# Fitting a nanobody to a PilZ domain protein

The target is a PilZ domain-containing protein from Gammaproteobacteria, with this sequence: MTHNCSKEHDRELERHIINGDVDVYDSLRDMYVGRLVNIHTQGLMVMGDLSLEEDRLYTLDLHLPEPVNDQMVIHLGVDCLWTREADLAGKYWIGFSIIDASSQALQSIQALVERLGESY

Its site combines strands and loops, offering aromatic, aliphatic and charged side chains. The binder is a nanobody, which starts as: QVQLQESGGGLVQAGGSLRLSCAASGSTSRIIAMGWYRQAPGKEREFVAGITHDGSTFYADSVKGRFTISRDNDTVYLQMNSLKPEDTAVYYCAAVVRGSSISYPPITYWGQGTQVTVSS

The two are predicted to dock like this:
């Protein structure tokens, strides 16, 4: 999620803002999980309509609204760390630890973090 | 810590309008959503409206078409039109704040509330 943010690093190096939502799917179950809220190389947070089981492994596909390092999809193996009801009429916040990602996926995550300007 | 200060409540005739404001201060860089809840005497607190950091909005069915939520930086607004006596309640601002690492689920911070009274 981004809003207009005037950052020195964005002005000096790159002025790429990822436009649009990053949709997150459970690739093994072919199910929509939700919208990406936050990401870094060690984990991500998603807002979705369904709760997931904590301490369970999932395979996620992150569908980018525009290419990052010539990739439109990032494939991740994750552990669901926690779920919380979002206090937004039936939405959930879901936190994942990234436990399996290719070097290309990690590079794409790093590029996405730099473009969004949202990191831990 | 995030602190929330509501303003804009008051007494208004049925059919009138009010605009609520909620300014967030403190460690606001991790706010991922803000919103409004209300509680009428003898009733449970209920969701009214919410807005995510990326600008997505959500409304309770009872207020759709009459209330509009918006955000400017760390201040969220609730424009309340066509007010009815059943809208009488204490309105609470809420901010959902992500943790400093993915290991921690988000925490919701609450304002102290502002009274809205709609007379017939």
């Amino acid at each position: 999620m981004t809003h207009n943010c005037s950052k020195e690093h964005d002005r000096e190096l790159e002025r790429h803002i990822i436009n649009g939502d990053v949709d997150v799917y459970d690739s093994l179950r072919d199910m929509y999980v939700g919208r990406l809220v936050n990401i870094h190389t060690q984990g991500l947070m998603v807002m979705g309509d369904l709760s997931l089981e904590e301490d369970r492994l999932y395979t996620l596909d992150l569908h980018l609204p525009e290419p990052v390092n010539d990739q439109m999809v990032i494939h991740l193996g994750v552990d669901c760390l926690w779920t919380r009801e979002a206090d937004l009429a039936g939405k959930y916040w879901i936190g994942f630890s990234i436990i399996d990602a290719s070097s290309q996926a990690l590079q794409s995550i790093q590029a996405l973090v730099e473009r969004l300007g949202e990191s831990y | 810590q995030v602190q929330l200060q509501e303003s804009g409540g008051g007494l208004v005739q049925a059919g009138g309008s009010l605009r609520l404001s909620c300014a967030a201060s403190g460690s606001t860089s991790r706010i991922i959503a803000m919103g409004w809840y209300r509680q009428a005497p003898g009733k449970e607190r209920e969701f009214v409206a919410g807005i995510t950091h990326d600008g997505s909005t959500f409304y309770a069915d009872s207020v759709k078409g009459r209330f509009t939520i918006s955000r400017d930086n760390d201040t969220v607004y609730l424009q309340m039109n066509s007010l009815k006596p059943e809208d009488t309640a204490v309105y609470y601002c809420a901010a959902v704040v992500r943790g400093s690492s993915i290991s921690y689920p988000p925490i919701t911070y609450w304002g102290q509330g502002t009274q809205v009274t709609v007379s017939s």

Numbering is sequential along each chain. Initially, the binder's CDR1 loop lies against target V37 and W93, CDR2 meets R35, M47 and K91, and CDR3 covers the area around W82 and W93. The framework touches the target loop from D87 to A89.

Every structure and binding effect here is computed by a predictive model rather than measured. Each candidate modifies the current lead, the best design so far, and is compared with it. Substitutions are always in the binder.

## The CDR3 and CDR2 loops

Candidate 1 makes G99→A in CDR3, where glycine grazes target Y120. Would you call this a gain or a loss for binding?

Prediction: Seemingly a gain, and this becomes the current lead. A99 has no steady target contact, and binder I102 leaves target M45. The contacts do not explain the gain; alanine may restrain a flexible loop.

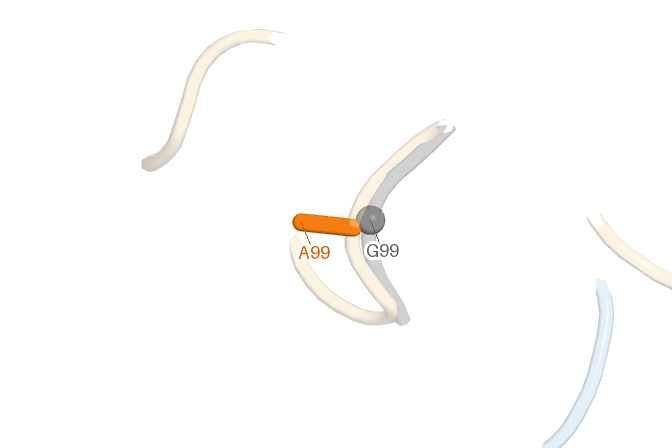
G99→A, with the old side chain gray and the new one orange; target residues, blue in close-ups, are too distant to appear here. Each close-up shows one of several predicted models, with close polar atoms joined by dashes; the text counts only contacts that most of the models share.

Candidate 2 makes H53→F in CDR2, where histidine has no steady target partner. Does it weaken or strengthen binding?

Prediction: Neither; binding is steady, and H53 stays. F53 only brushes target H16. Binder I102 regains target M45 and binder P106 adds a backbone hydrogen bond to target R84, without evident benefit.

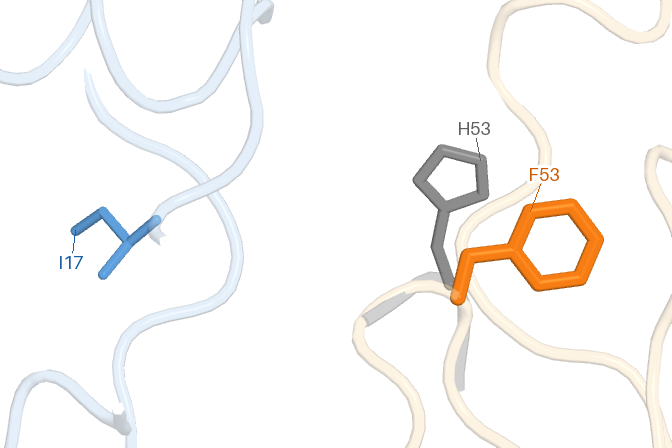
H53→F beside target I17.

Candidate 3 pairs S56→G in CDR2 with R98→I in CDR3. In the current lead, S56 hydrogen-bonds to target R35 and R98 rests against target N38. What's the verdict?

Prediction: Neutral. Binding is about unchanged, and neither substitution is kept. G56 loses the hydrogen bond, while I98 meets target I17, M45 and Y120, and other binder residues add contacts. The substitutions may offset each other, or both may matter little.

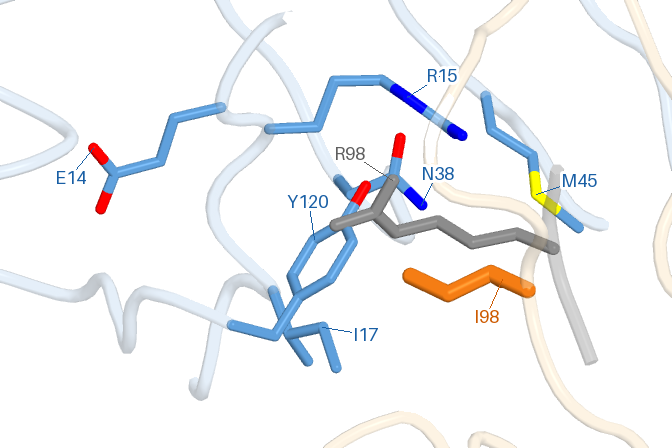
R98→I among target I17, N38, M45 and Y120.

Candidate 4 makes D54→N in CDR2, where aspartate forms a salt bridge with target R35. Is that a gain or a loss, in your view?

Prediction: Seemingly a loss, so D54 stays. N54 merely skims target D21 and L36. Asparagine is similar in size but neutral, which suggests that the negative charge is what counts.

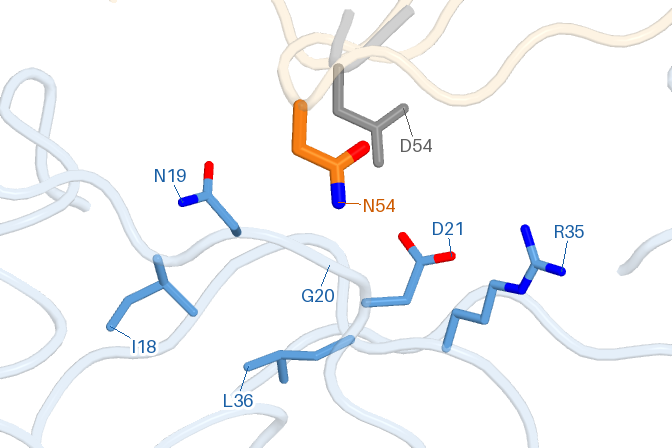
D54→N near target D21, R35 and L36.

Candidate 5 makes S56→L, replacing the serine that hydrogen-bonds to target R35. Does binding weaken or strengthen?

Prediction: Neither; it holds, and the current lead stands. Leucine lies against R35 instead. Together with the glycine variant, this suggests that the hydrogen bond is dispensable.

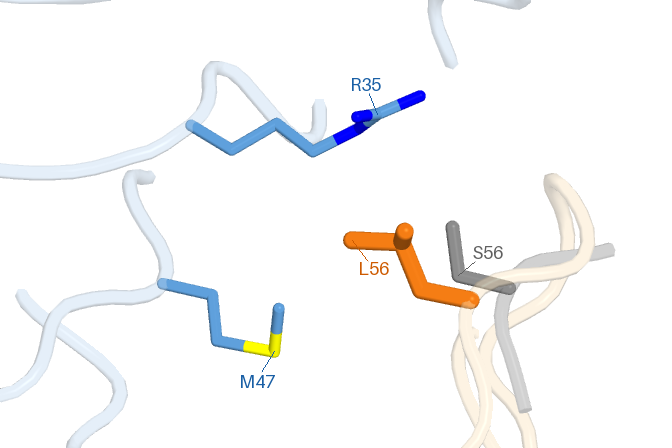
S56→L beside target R35 and M47.

Candidate 6 makes R98→P in CDR3, where arginine leans on target N38. What's the verdict on proline?

Prediction: Favourable, with improved binding, and P98 is carried forward. It lightly touches target R15, N38 and M45. Binder A99 and Y104 gain backbone hydrogen bonds to target R15 and W82 respectively, and binder I32 reaches target I17. Binder S56 loses its bond to target R35, and binder I102 leaves target L44. Since isoleucine brought no gain in its pairing, proline probably helps by shaping the backbone.

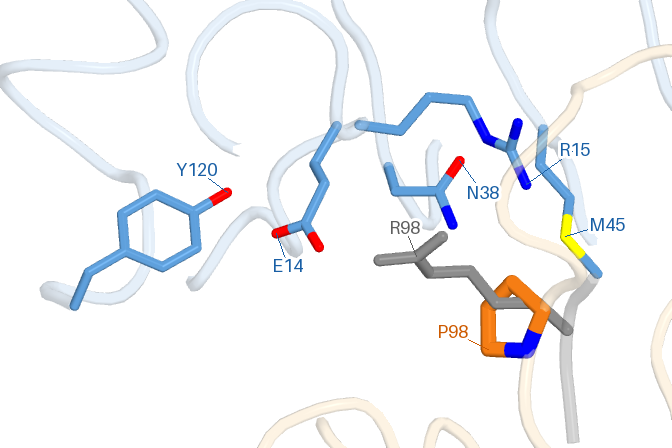
R98→P near target R15, N38 and M45.

## CDR1 and the neighbouring loops

Candidate 7 combines M34→R in CDR1 with H53→F in CDR2. M34 has no steady target contact, while H53 now sits against target I17 and V37 and hydrogen-bonds to the I18 backbone. Would you expect a gain or a loss?

Prediction: Seemingly a gain, and both enter the current lead. F53 gives up the hydrogen bond but covers hydrophobic target I17, L36 and V37, and binder S29 meets target Y120. R34 finds no steady partner. Phenylalanine may suit this patch, but it was neutral alone in an earlier lead, so neither substitution can take the credit.

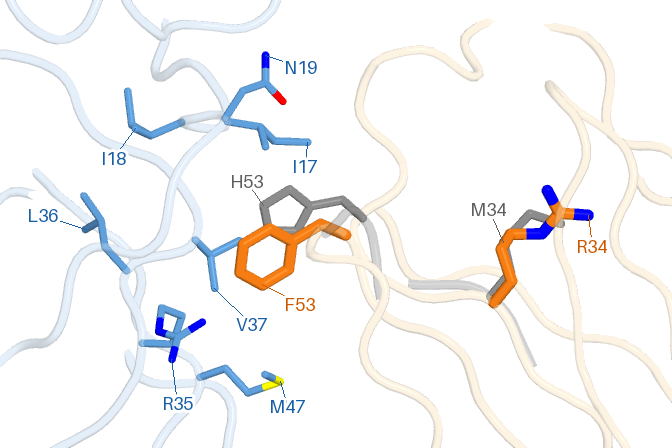
H53→F and M34→R, with target I17, I18, L36 and V37.

Candidate 8 makes P105→V in CDR3, where proline nestles against target W82 and R84. Does it weaken or strengthen binding?

Prediction: Weakens, so P105 stays. Valine keeps both partners, and binder Y37 gains a hydrogen bond to target D87, but binder R30 leaves target Y120. Proline's rigid ring may support the loop in a way valine cannot.

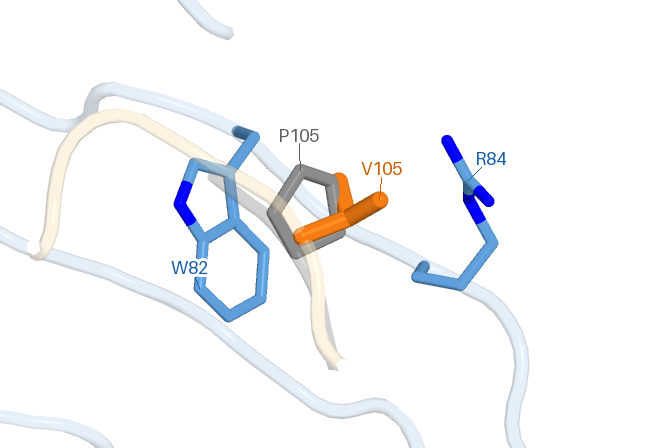
P105→V against target W82 and R84.

Candidate 9 makes R30→T in CDR1, where arginine forms a salt bridge with target E14 and lies along Y120. What's the verdict?

Prediction: Unfavourable, with weaker binding, and R30 stays. T30 only grazes target E14 and I17, while binder I32 and P106 both leave target M45. Threonine probably lacks the necessary reach and charge.

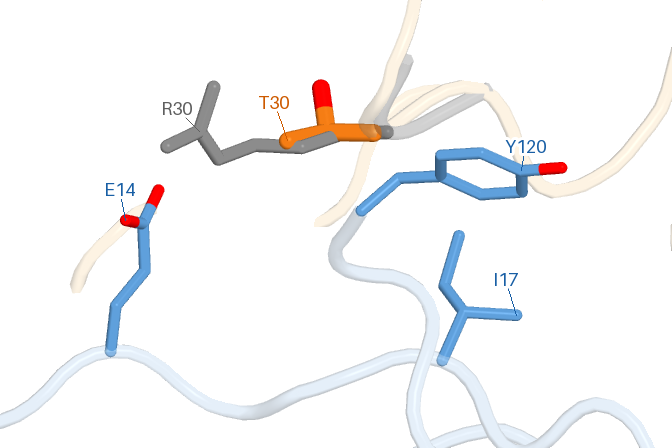
R30→T with target E14, I17 and Y120.

Candidate 10 makes R30→G, replacing the same partner of target E14 and Y120. Is glycine a gain or a loss?

Prediction: Seemingly a loss, and it is dropped. G30 just brushes target I17; binder S29 loses target Y120, and binder P106 loses target M45. Both replacements point to the value of a long, positive side chain here.

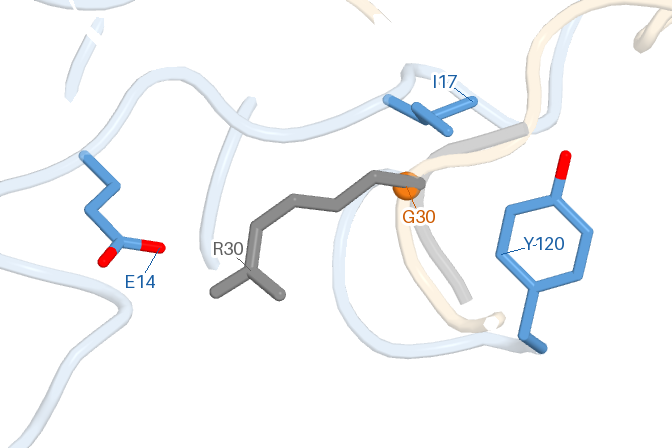
R30→G with target E14, I17 and Y120.

## Around target W82 and the D87 loop

Candidate 11 makes Y104→F in CDR3, where the tyrosine's backbone hydrogen-bonds to target W82. Does this weaken or strengthen binding?

Prediction: Neither; it's steady, and Y104 remains. Phenylalanine preserves the backbone bond, so the tyrosine hydroxyl appears to contribute little.

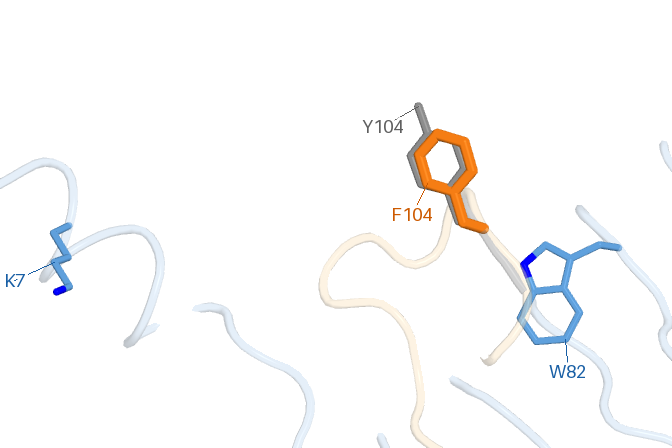
Y104→F near target K7 and W82.

Candidate 12 makes G50→K in CDR2, where glycine lightly touches target L88. What's the verdict on lysine?

Prediction: Strongly unfavourable, with much weaker binding, so G50 stays. K50 forms a salt bridge with target D87 and a hydrogen bond to the A86 backbone. Binder Y37 also bonds to target D87, while binder R30 leaves target Y120. The cost of accommodating a long, charged side chain and stripping away its water may outweigh the new bonds.

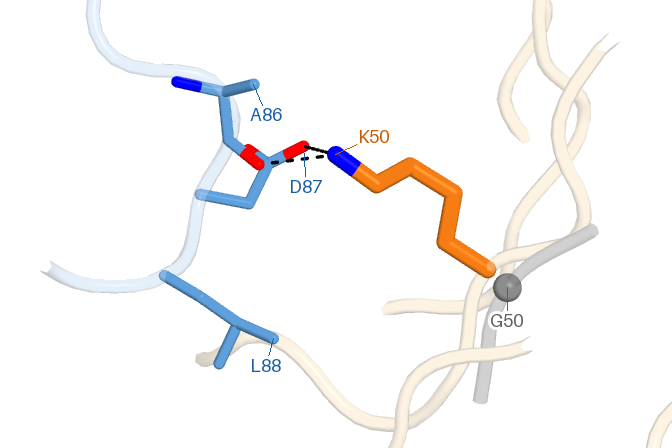
G50→K beside target A86, D87 and L88.

Candidate 13 pairs G50→E with F53→S in CDR2. G50 skims target L88, and F53 covers target I17, L36 and V37. Would you judge the pair a gain or a loss?

Prediction: Seemingly a large loss; neither is kept. E50 has no steady partner, and S53 retains only target I17. Binder S56 regains its bond to target R35, but binder R30 loses its salt bridge and P106 leaves target M45. Crowding at position 50 and reduced hydrophobic cover at 53 could both contribute.

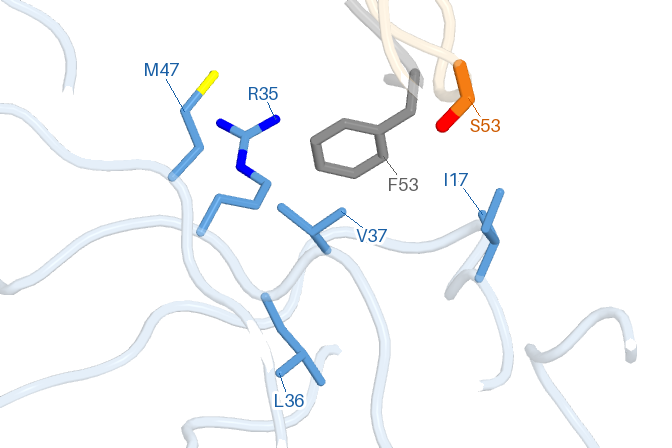
F53→S facing target I17, L36 and V37.

## The middle of CDR3 and the CDR2 flank

Candidate 14 makes S101→I in CDR3, where serine grazes target R15. Does binding weaken or strengthen?

Prediction: Weakens greatly, so S101 stays. I101 makes no steady target contact. Binder F58 and I102 reach target A89 and S97 respectively, but binder R30 loses its salt bridge to target E14. A bulky, branched residue may distort the loop and shift the whole binder.

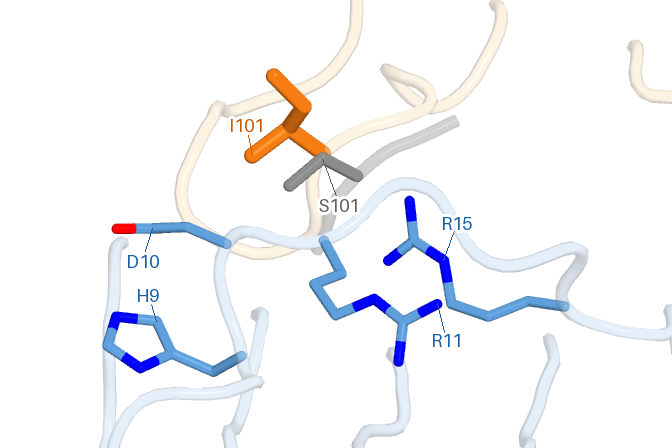
S101→I near target H9, D10, R11 and R15.

Candidate 15 makes P105→D, at the proline lying against target W82 and R84. What's the verdict on aspartate?

Prediction: Strongly unfavourable, with far weaker binding, and P105 stays. Aspartate touches both partners but forms no salt bridge with R84, and binder R30 leaves target Y120. Like valine, it removes the ring's restraint; placing a charge against tryptophan probably adds a further cost.

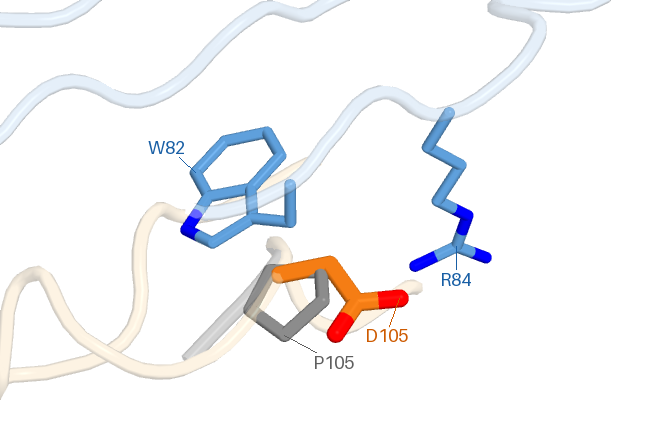
P105→D against target W82 and R84.

Candidate 16 combines F58→L in CDR2 with S100→T in CDR3. F58 rests on target K91, and S100 brushes target R15. Is this a gain or a loss, in your view?

Prediction: Seemingly a loss, and both are dropped. L58 contacts target L88 instead, T100 makes a backbone hydrogen bond to target R15, and binder F47 meets target D87. Losing an aromatic face against lysine may be the cost, but the two substitutions cannot be separated.

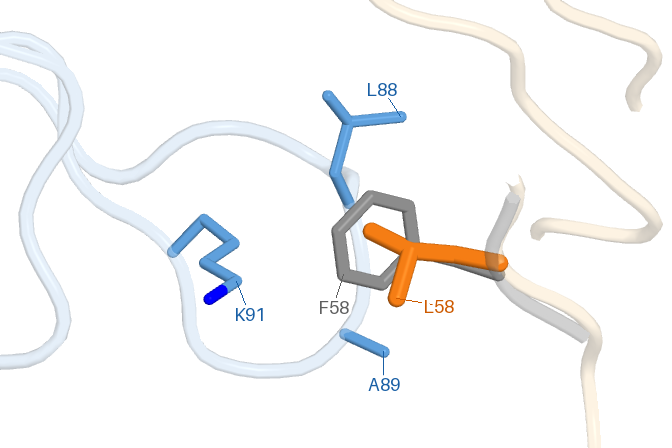
F58→L near target L88, A89 and K91.

Candidate 17 pairs D54→E with Y104→L. D54 holds the salt bridge to target R35, and Y104 bonds through its backbone to target W82. Does the pair weaken or strengthen binding?

Prediction: Weakens greatly, and the current lead stands. E54 only skims target R35 and M47, binder F53 leaves target L36, and L104 keeps the backbone bond. Glutamate may be too long for the salt bridge, though losing the ring at 104 could also matter.

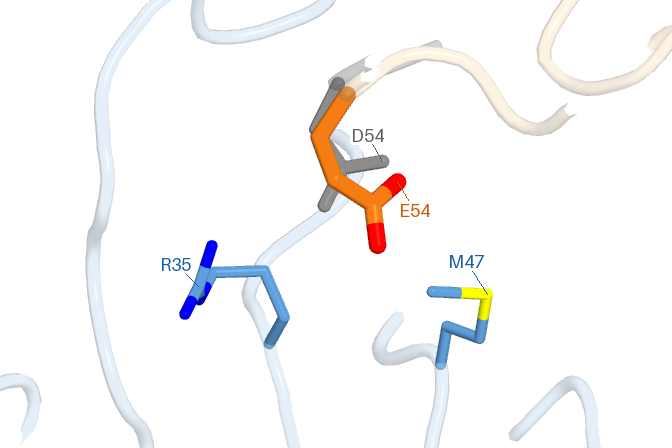
D54→E beside target R35 and M47.

Candidate 18 makes Y104→W, at the same backbone link to target W82. What's the verdict on tryptophan?

Prediction: Unfavourable, with weaker binding, so Y104 stays. The backbone bond persists, leaving the loss unexplained by contacts. Since phenylalanine is tolerated, the larger ring system may simply fit less well.

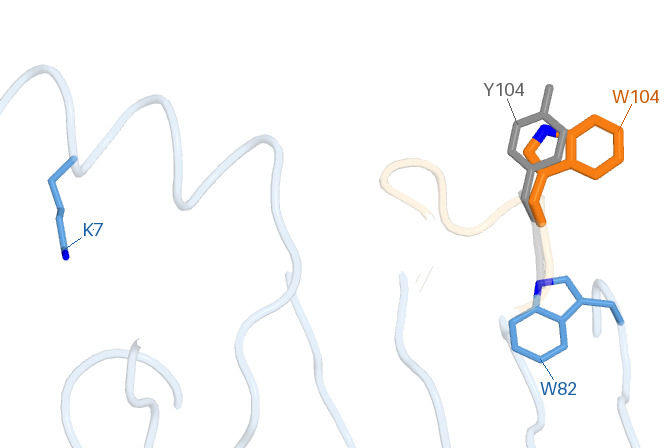
Y104→W near target K7 and W82.

Candidate 19 makes I102→M in CDR3, where isoleucine sits against target R15 and L81 and bonds through its backbone to W82. Would you call methionine a gain or a loss?

Prediction: Seemingly a loss, and I102 stays. Methionine keeps the backbone bond and target R15 but trades L81 for Q42 and S97. Binder S29 loses target Y120, and binder P106 loses target M45. Compact, branched isoleucine probably seats the loop better.

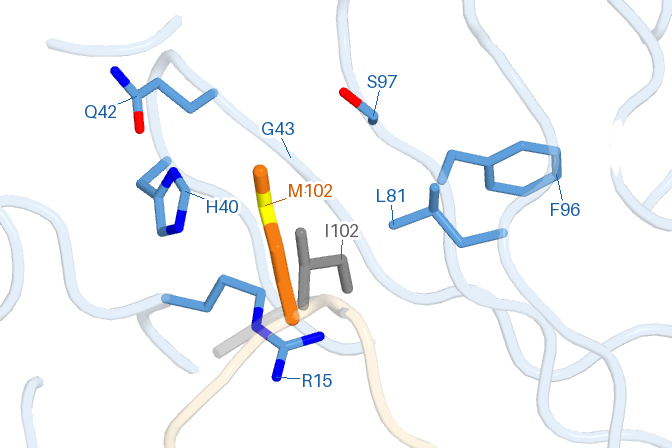
I102→M among target R15, Q42, L81 and S97.

## The whole interface

The best design is candidate 7, carrying M34→R, H53→F, R98→P and G99→A. It is predicted to bind far better than the start, and its interface is modelled with confidence.

Its sequence is: QVQLQESGGGLVQAGGSLRLSCAASGSTSRIIARGWYRQAPGKEREFVAGITFDGSTFYADSVKGRFTISRDNDTVYLQMNSLKPEDTAVYYCAAVVPASSISYPPITYWGQGTQVTVSS

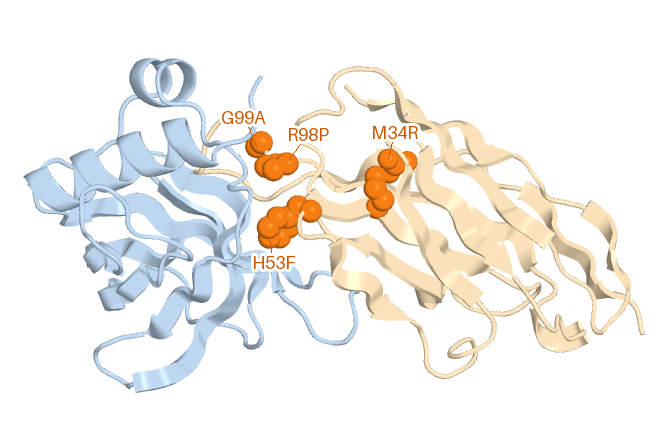
The final complex, with the target pale blue, the binder pale orange and the side chains that differ from the start as orange spheres.

The predictions favour a hydrophobic centre flanked by salt bridges. Binder I32, A33, F53, V96 and P106 together cover target I17, V37, M45 and W93, although only position 53 among these is varied. Target E14 appears to want a long, positive side chain at binder position 30, and target R35 a short, negative one at 54.

In CDR3, they favour proline at 98 and 105, alanine at 99, a small serine at 101 and branched isoleucine at 102, with backbone hydrogen bonds to target R15 and W82. Binder position 104 accepts tyrosine or phenylalanine, and 56 is tolerant.

They argue against a long, charged residue at binder position 50, isoleucine at 101, tryptophan at 104, aspartate at 105, and giving up either salt bridge. Extra contacts alone do not reliably improve predicted binding to this target; side chains that support the shape of CDR3 appear more useful.